# A minibinder against a predicted metal-binding protein from Methanopyri

The starting design is a 69-residue minibinder whose first strand pairs with a strand of its target, a predicted metal-binding protein from Methanopyri. Its first helix packs alongside, while a loop and its second helix meet the target's N-terminal region.

Target sequence: MPKLNQRGLVELRRELERRLVELLGKPVHVMQLTIFALPCGCVGASLEVRNIVREDAEVFRDHLRDLLREMVKWTLGKEPDLYYARLTPSGYDVVSLTGRVACDECEKNFKGAADVLPL

Starting binder sequence: SFAFIRFLFDKYGKQYPNGIVALRTRFDPDAPPDDENGVIPILFVIDPNGNEIKISDKQIEAAYREFAA

The predicted pose of the binder on its target:
Amino acid sequence: MPKLNQRGLVELRRELERRLVELLGKPVHVMQLTIFALPCGCVGASLEVRNIVREDAEVFRDHLRDLLREMVKWTLGKEPDLYYARLTPSGYDVVSLTGRVACDECEKNFKGAADVLPL
Amino acid sequence: SFAFIRFLFDKYGKQYPNGIVALRTRFDPDAPPDDENGVIPILFVIDPNGNEIKISDKQIEAAYREFAA
Repeated sequence: MPKLNQRGLVELRRELERRLVELLGKPVHVMQLTIFALPCGCVGASLEVRNIVREDAEVFRDHLRDLLREMVKWTLGKEPDLYYARLTPSGYDVVSLTGRVACDECEKNFKGAADVLPL
Repeated sequence: SFAFIRFLFDKYGKQYPNGIVALRTRFDPDAPPDDENGVIPILFVIDPNGNEIKISDKQIEAAYREFAA
């Protein structure tokens, strides 16, 4: 799996970065892609990014949801139920953009927080 | 895939209270865009204290073979 997915991951990163740059009109960098599984049963995928601020995520919420939907479908083969940005402690910068295939409990109870902006 | 990451969680994550399994791929900013050598996935468990416990490449390969069987 890891070796067979490396070329696909390079291509995915380039496409996601290209779309973010086009959407936001500025240099945006995708630094990491993370696929994760939680004890509650959620799985998801997350992009660590540079040069995206909170206002970008608020203004372009719907486009970011579409981008994350495509990312999660590519990586996990599933439609995400939850979309969010994680922020720096200051609340000014976006650290990561996440799509999650949520367990029933998390989908039902998901709420924003100081460092979590729902998309 | 969804099933594979859940399989990895069952195999490696359950032994830690509230453990999280993550497959992280870093992108080397200095590598050519098409260079697969600049893309190295790392599998790890995040324990309750936030420590990242790396799962070796050999273990990942064995898990993949087990899952595919």

Backbone hydrogen bonds join binder Val21, Leu23, Thr25 and Phe27 to target Ala37, Ile35, Leu33 and Met31, respectively. All structures and binding effects described here are predicted, not measured. Each variant is made from the running best, initially the starting design, and compared with it.

## The binder's N-terminus and pairing strand

Binder Phe2, in the opening loop, rests against target Val43, Lys78 and Val101 and shares a backbone hydrogen bond with Leu76. Binder Ala22, in the first strand, grazes target Thr34, Ile35 and Phe36. What do Phe2→Glu and Ala22→Lys do together?

Result: The variant ranks worse and cannot be placed reliably on the target. A charge may suit the largely nonpolar surroundings of Phe2 poorly, though neither substitution is isolated.

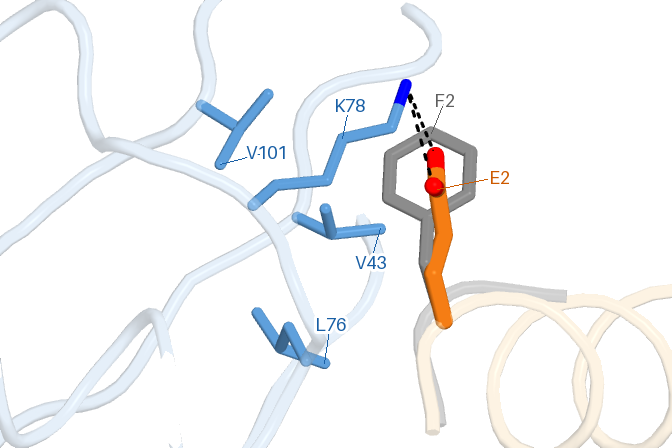
Phe2→Glu, with the old side chain gray, the new one orange, and target Val43, Leu76, Lys78 and Val101 blue. Dashes in these pictures mark polar contacts in a single prediction; the discussion ignores those that don't recur across predictions.

Binder Leu23 pairs through its backbone with target Ile35. How does Leu23→Val fare?

Result: It is predicted to be tolerated, ranking about the same, and is not kept. The backbone bond survives a shift in pose, in which binder Phe2 trades target Val43 and Lys78 for Thr75. Valine, nonpolar and comfortable in strands, plausibly does leucine's job.

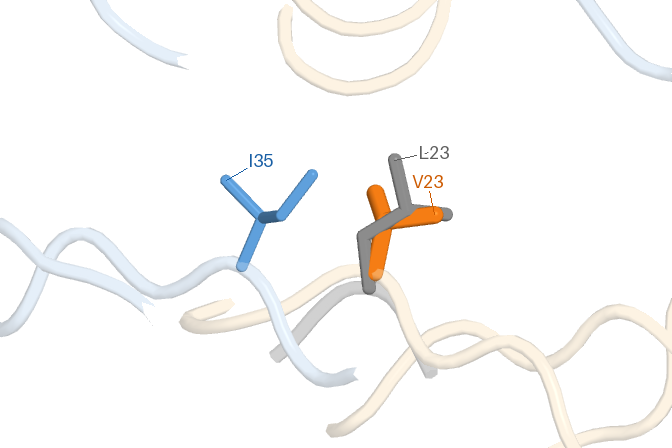
Leu23→Val beside target Ile35.

What if Phe2→Thr, at the patch around target Val43, accompanies Leu23→His, opposite target Ile35?

Result: Predicted binding is far weaker, with no dependable pose. Both positions become more polar, and either could be responsible.

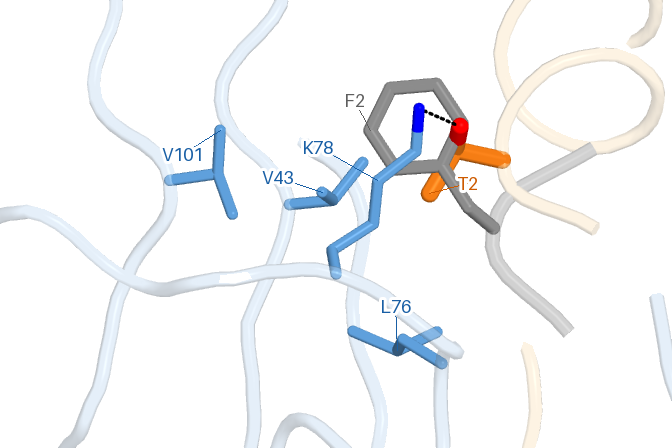
Phe2→Thr with target Val43, Leu76, Lys78 and Val101.

What does Leu23→Arg do alone, where the binder's backbone meets target Ile35?

Result: The variant ranks far worse, and its placement is uncertain. A long, charged side chain probably fits badly where the strands join.

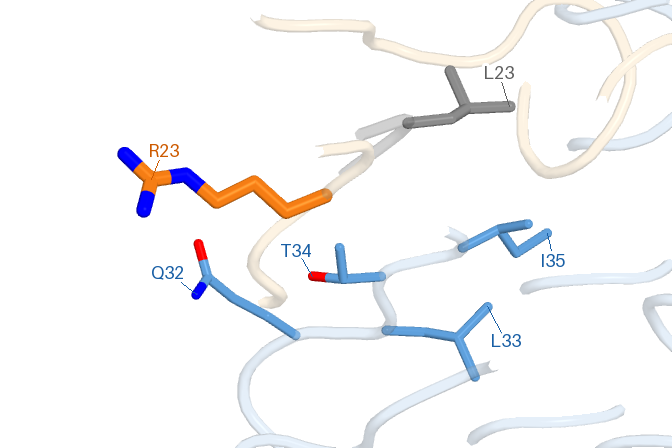
Leu23→Arg, laid onto the earlier pose, with target Gln32, Leu33, Thr34 and Ile35.

Earlier in the strand, binder Ile20 leans on target Leu38. What follows from Ile20→Leu?

Result: This is a poorer predicted binder, without a reliable docking position. The side chains are isomers, so isoleucine's branching near the backbone, which favors strands, may matter.

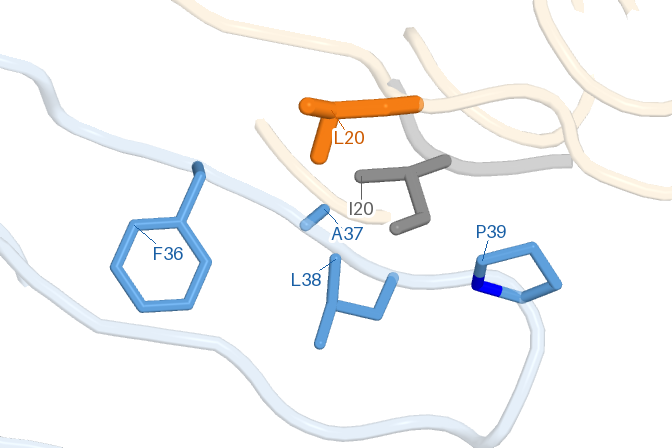
Ile20→Leu with target Phe36, Ala37, Leu38 and Pro39.

Opposite target Ile35 again, what is the effect of Leu23→Gly?

Result: The variant is far less likely to bind, by the model, and has no trustworthy pose. Glycine removes the side chain and loosens the backbone. Taken with valine and arginine, it suggests that this position needs nonpolar bulk.

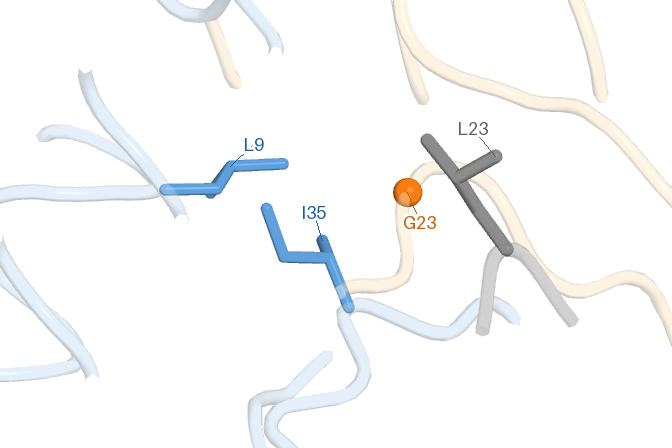
Leu23→Gly with target Leu9 and Ile35.

## The binder's strands and flanking helices

Binder Ile42, in the second strand, has no lasting contact with the target. How does Ile42→Thr compare?

Result: It ranks better and becomes the running best. Thr42 only brushes target Met1, but binder Ile60 now meets that residue and binder Tyr64 meets target Pro2. The benefit may be indirect, through how the second helix settles.

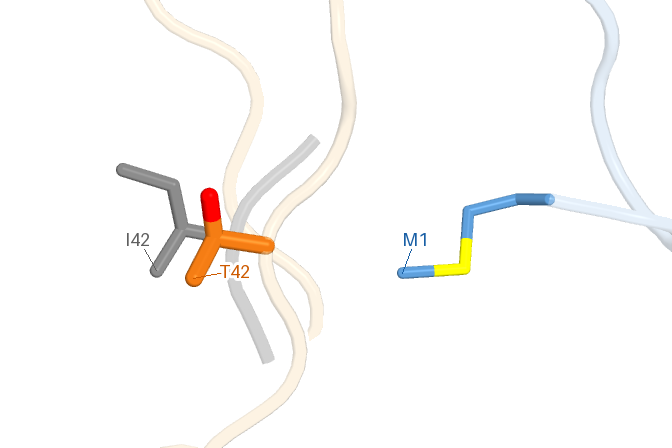
Ile42→Thr near target Met1.

In the first helix, binder Arg6 hydrogen-bonds to the backbone of target Leu38 and touches Gly41 and Val43. Binder Phe9 covers target Ala37, Leu38 and Pro39. What comes of Arg6→His with Phe9→Arg?

Result: The pair is predicted to be severely damaging. His6 retains only target Val43 and Arg9 only target Ala37, while binder Phe2 loses its backbone bond. Both the lost reach of arginine and the lost aromatic surface could contribute.

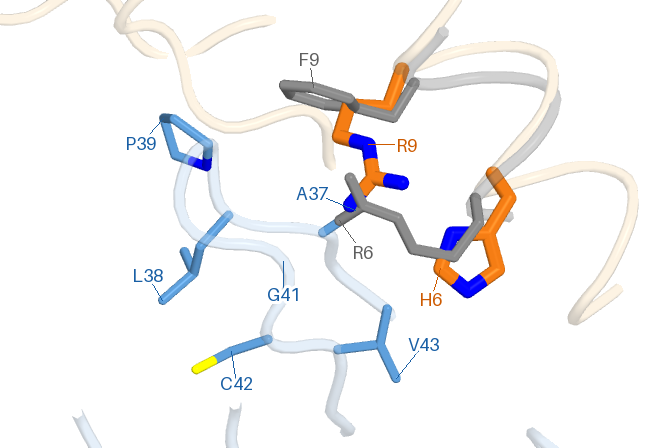
Arg6→His and Phe9→Arg with target Ala37, Leu38, Pro39, Gly41, Cys42 and Val43.

Binder Arg24, in the pairing strand, lies against target Gln32. What does Arg24→His bring?

Result: Predicted binding is weaker. His24 touches and hydrogen-bonds to target Gln32 and Thr34, while binder Tyr64 loses target Pro2. The richer local contacts do not explain the decline.

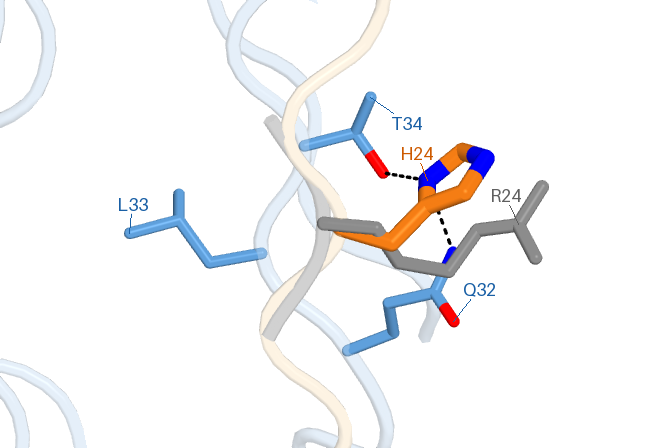
Arg24→His with target Gln32, Leu33 and Thr34.

Binder Arg6 bonds to target Leu38, and binder Leu43, in the second strand, skims target Met1. How do Arg6→Phe and Leu43→Phe fare?

Result: The variant ranks worse. In a shifted pose, Phe43 contacts target Gln6 and Leu9, but Phe6 hardly reaches target Leu76 and Lys78. Losing the hydrogen bonds made by binder Arg6 and Phe2 may outweigh the new packing.

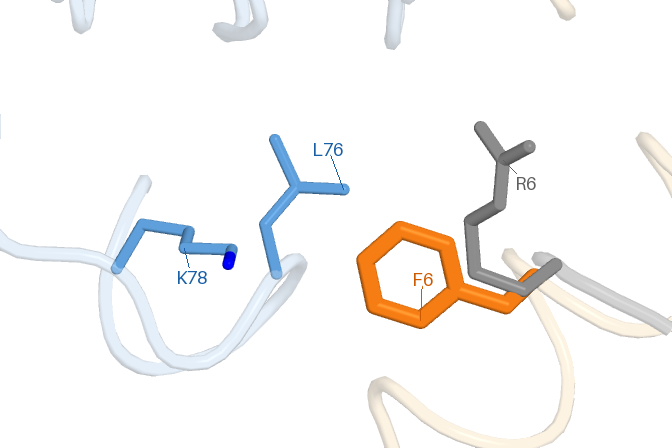
Arg6→Phe near target Leu76 and Lys78, with the old binder laid onto the new pose.

Binder Ile20 contacts target Leu38, while binder Asp57, in the second helix, grazes target Met1. What happens with Ile20→Phe and Asp57→Glu?

Result: This is a much poorer predicted binder. Phe20 still meets target Leu38, Glu57 has no steady partner, and binder Ile5 loses target Ile35. These modest changes leave the size of the drop unexplained, though it fits a preference for isoleucine at position 20.

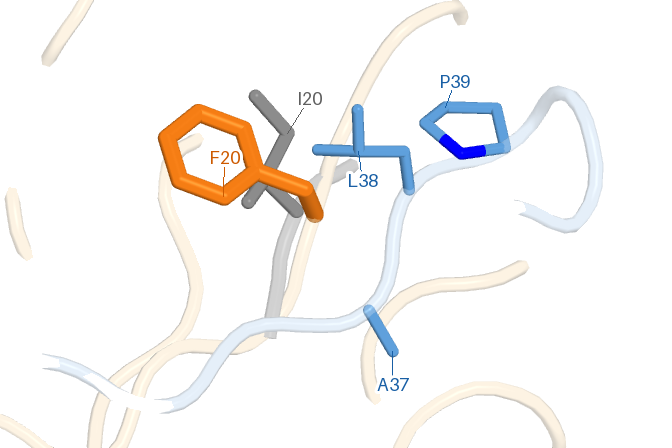
Ile20→Phe with target Ala37, Leu38 and Pro39.

Binder Phe2 sits among target Val43, Leu76, Lys78 and Val101, and Arg26 in the binder's pairing strand hydrogen-bonds to target Gln32. What do Phe2→Lys and Arg26→Leu produce?

Result: Predicted binding is much weaker, and no convincing pose emerges. Charge in a mostly nonpolar patch, the missing hydrogen bond, or both may be the cause.

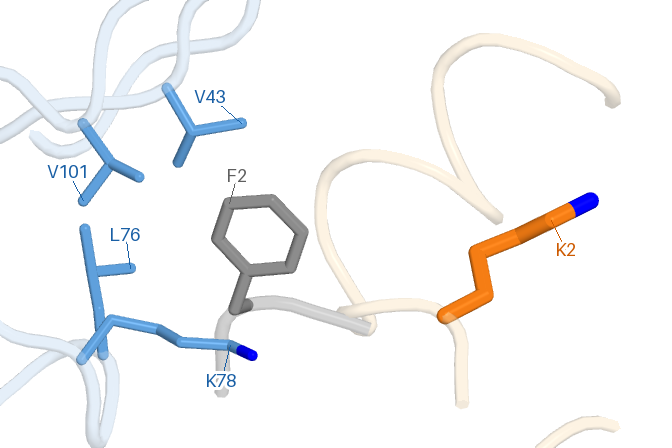
Phe2→Lys, laid onto the earlier pose, with target Val43, Leu76, Lys78 and Val101.

Binder Ile5, in the first helix, contacts target Ile35 and Val43, while binder Ala22 lightly touches target Thr34, Ile35 and Phe36. How does Ile5→Met with Ala22→Lys compare?

Result: The pair is predicted to be advantageous and joins Thr42 in the running best. Met5 keeps isoleucine's partners and adds target Phe36 and Ala37, and Lys22 lies against target Thr34. Longer, flexible side chains may reach the target strand better, though the credit cannot be divided. Lys22 is evidently acceptable here, which casts suspicion on Glu2 in the first variant.

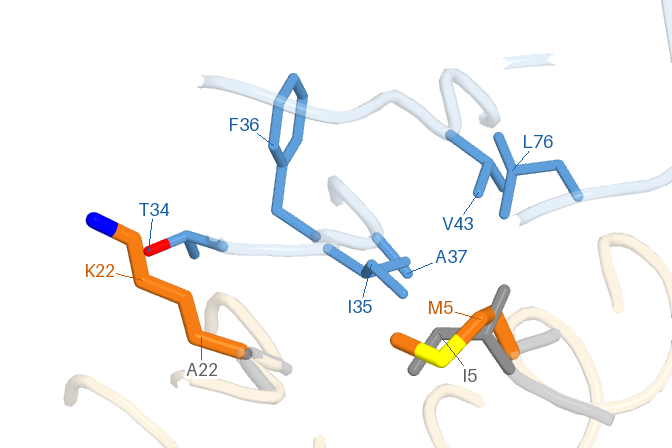
Ile5→Met and Ala22→Lys with target Thr34, Ile35, Phe36, Ala37, Val43 and Leu76.

## The loops and the rim of the interface

In the binder's loops, Ser1 brushes target Thr75 and Leu76, and Pro33 brushes target Val10 and Arg14. What do Ser1→Asp and Pro33→Asn change?

Result: The ranking is essentially unchanged, and the running best stays. Asp1 bonds to target Thr75 and Asn33 to target Arg14, both through the binder's backbone. Such hydrogen bonds may do little more than replace bonds to water.

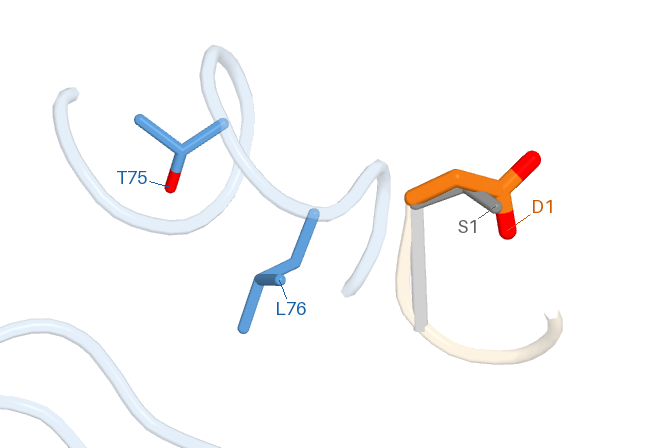
Ser1→Asp with target Thr75 and Leu76.

With binder Ser1 near target Thr75 and binder Arg24 against target Gln32, what follows from Ser1→Glu plus Arg24→His?

Result: Predicted binding is about the same, and neither is carried forward. The backbone of Glu1 bonds to target Asn5, and His24 bonds to target Gln32 and Thr34. The pose shifts, taking binder Phe2 to target Leu9, Trp74 and Thr75. Again, histidine's added bonds come without an overall gain.

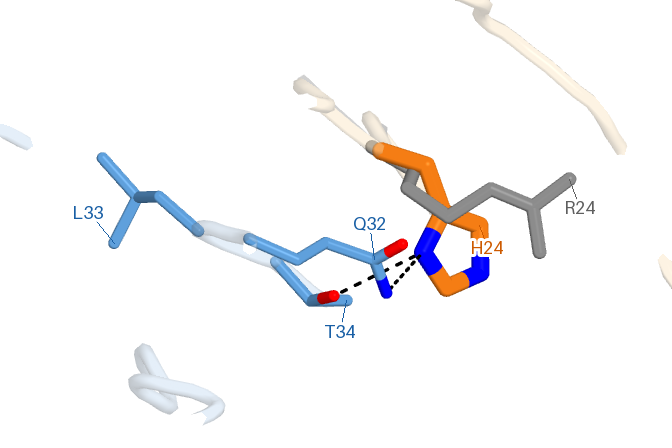
Arg24→His beside target Gln32, Leu33 and Thr34.

Binder Ser1 skims target Thr75 and Leu76, and binder Phe2 occupies the patch around target Val43. How do Ser1→Tyr and Phe2→Tyr fare?

Result: By the model, this variant is far less likely to bind. Tyr1 scarcely meets target Leu4 and Asn5. Tyr2 lies along target Trp74 through Gly77, bonding to the Trp74 backbone, while binder Met5 loses target Phe36, Ala37 and Val43. The added bulk may displace the first helix.

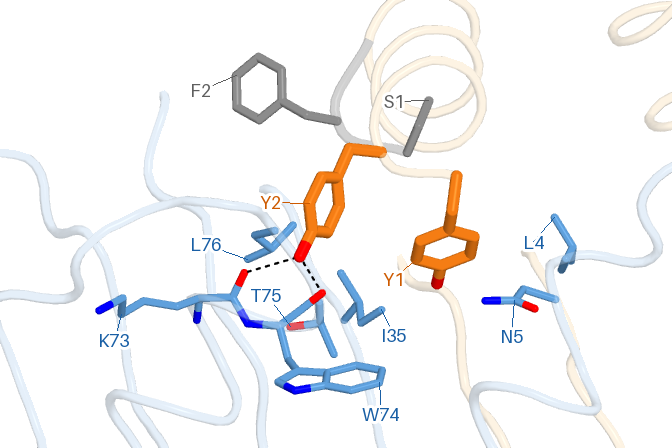
Ser1→Tyr and Phe2→Tyr with target Leu4, Asn5, Ile35, Lys73, Trp74, Thr75 and Leu76, the old binder laid onto the new pose.

In the loop after the pairing strand, binder Pro29 rests on target Met31, and binder Asp34 by now only grazes target Val10 and Arg14. What do Pro29→Ser and Asp34→Tyr do?

Result: They are predicted to be tolerated, with no clear gain, and are not kept. Ser29 has no steady contact, Tyr34 just reaches target Val10, and binder Val39 loses target Gln6 and Leu9. These loop contacts seem to contribute little.

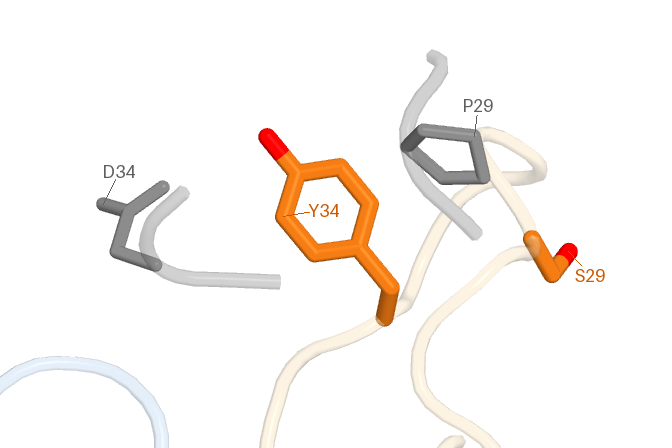
Pro29→Ser and Asp34→Tyr, the old binder laid onto the new pose, with no target residue close enough to draw.

Binder Asn18, in a loop, lightly touches target Pro39, while binder Phe67, in the second helix, has no stable target contact. What comes of Asn18→Asp with Phe67→Trp?

Result: The variant ranks level with the running best, which stands. Asp18 still grazes target Pro39 and Trp67 finds no partner, although binder Phe4 picks up target Met1. Both replacements resemble the originals, which may explain the indifference.

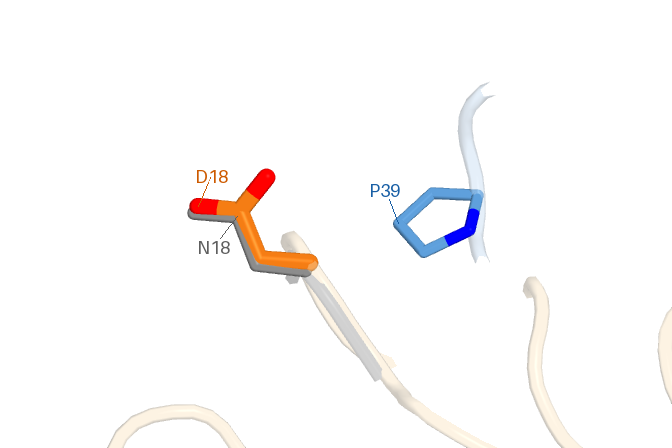
Asn18→Asp near target Pro39.

Neither Ala3 in the binder's first helix nor Phe67 in its second touches the target consistently. What is the effect of Ala3→Glu with Phe67→Tyr?

Result: Predicted binding is stronger, and both are kept. Neither new residue makes steady contact. However, binder Phe2 gives up target Val43, Lys78 and the Leu76 bond for Asn5 and Leu9, and binder Ser1 bonds through its backbone to target Asn5. The effect is presumably indirect, and the contacts do not reveal which substitution drives it.

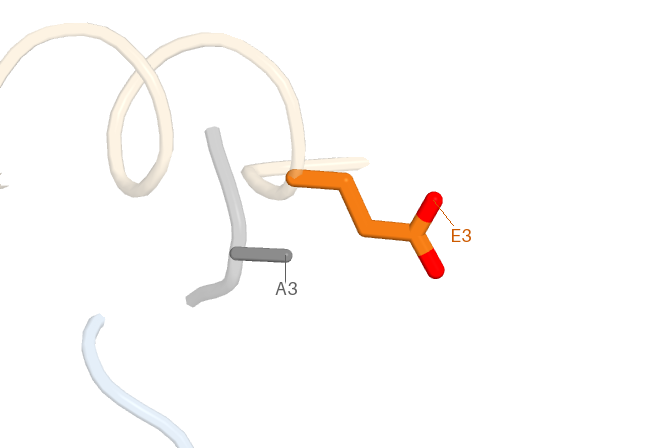
Ala3→Glu, the old binder laid onto the new pose, with no target residue near enough to draw.

## The whole interface

The overall best design carries Ala3→Glu, Ile5→Met, Ala22→Lys, Ile42→Thr and Phe67→Tyr. It ranks far better than the start, and its interface is predicted with confidence.

Final binder sequence: SFEFMRFLFDKYGKQYPNGIVKLRTRFDPDAPPDDENGVIPTLFVIDPNGNEIKISDKQIEAAYREYAA

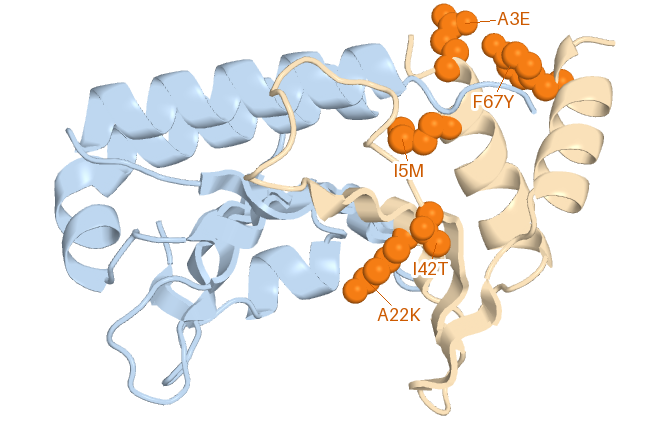
The final complex, with the target pale blue, the binder pale orange, and side chains that differ from the start as orange spheres.

The predictions favor a binder strand, Val21 to Phe27, paired with target Met31 to Ala37. Along it they prefer isoleucine at binder position 20, against target Leu38, and leucine or valine at 23. Binder Lys22 meets target Thr34, binder Arg24 and Arg26 meet target Gln32, and binder Phe27 reaches from the target's strand to its helix at Leu9 and Arg13.

Beside the strand, they favor nonpolar packing: binder Met5 and Phe9 on target Ile35, and binder Phe2, which ends up against target Asn5, Leu9, Trp74 and Thr75. Binder Arg6 supplies a hydrogen bond to the target backbone, finally at Thr75. The second helix covers the target's N-terminus, perhaps helped by threonine at binder position 42.

The predictions argue against arginine or glycine at binder position 23 and leucine at 20. Every variant replacing Phe2, Arg6 or Phe9 also ranks worse, although none isolates those substitutions. Extra hydrogen bonds at the rim or from His24 bring no predicted gain, whereas positions with little direct contact can improve the modelled fit.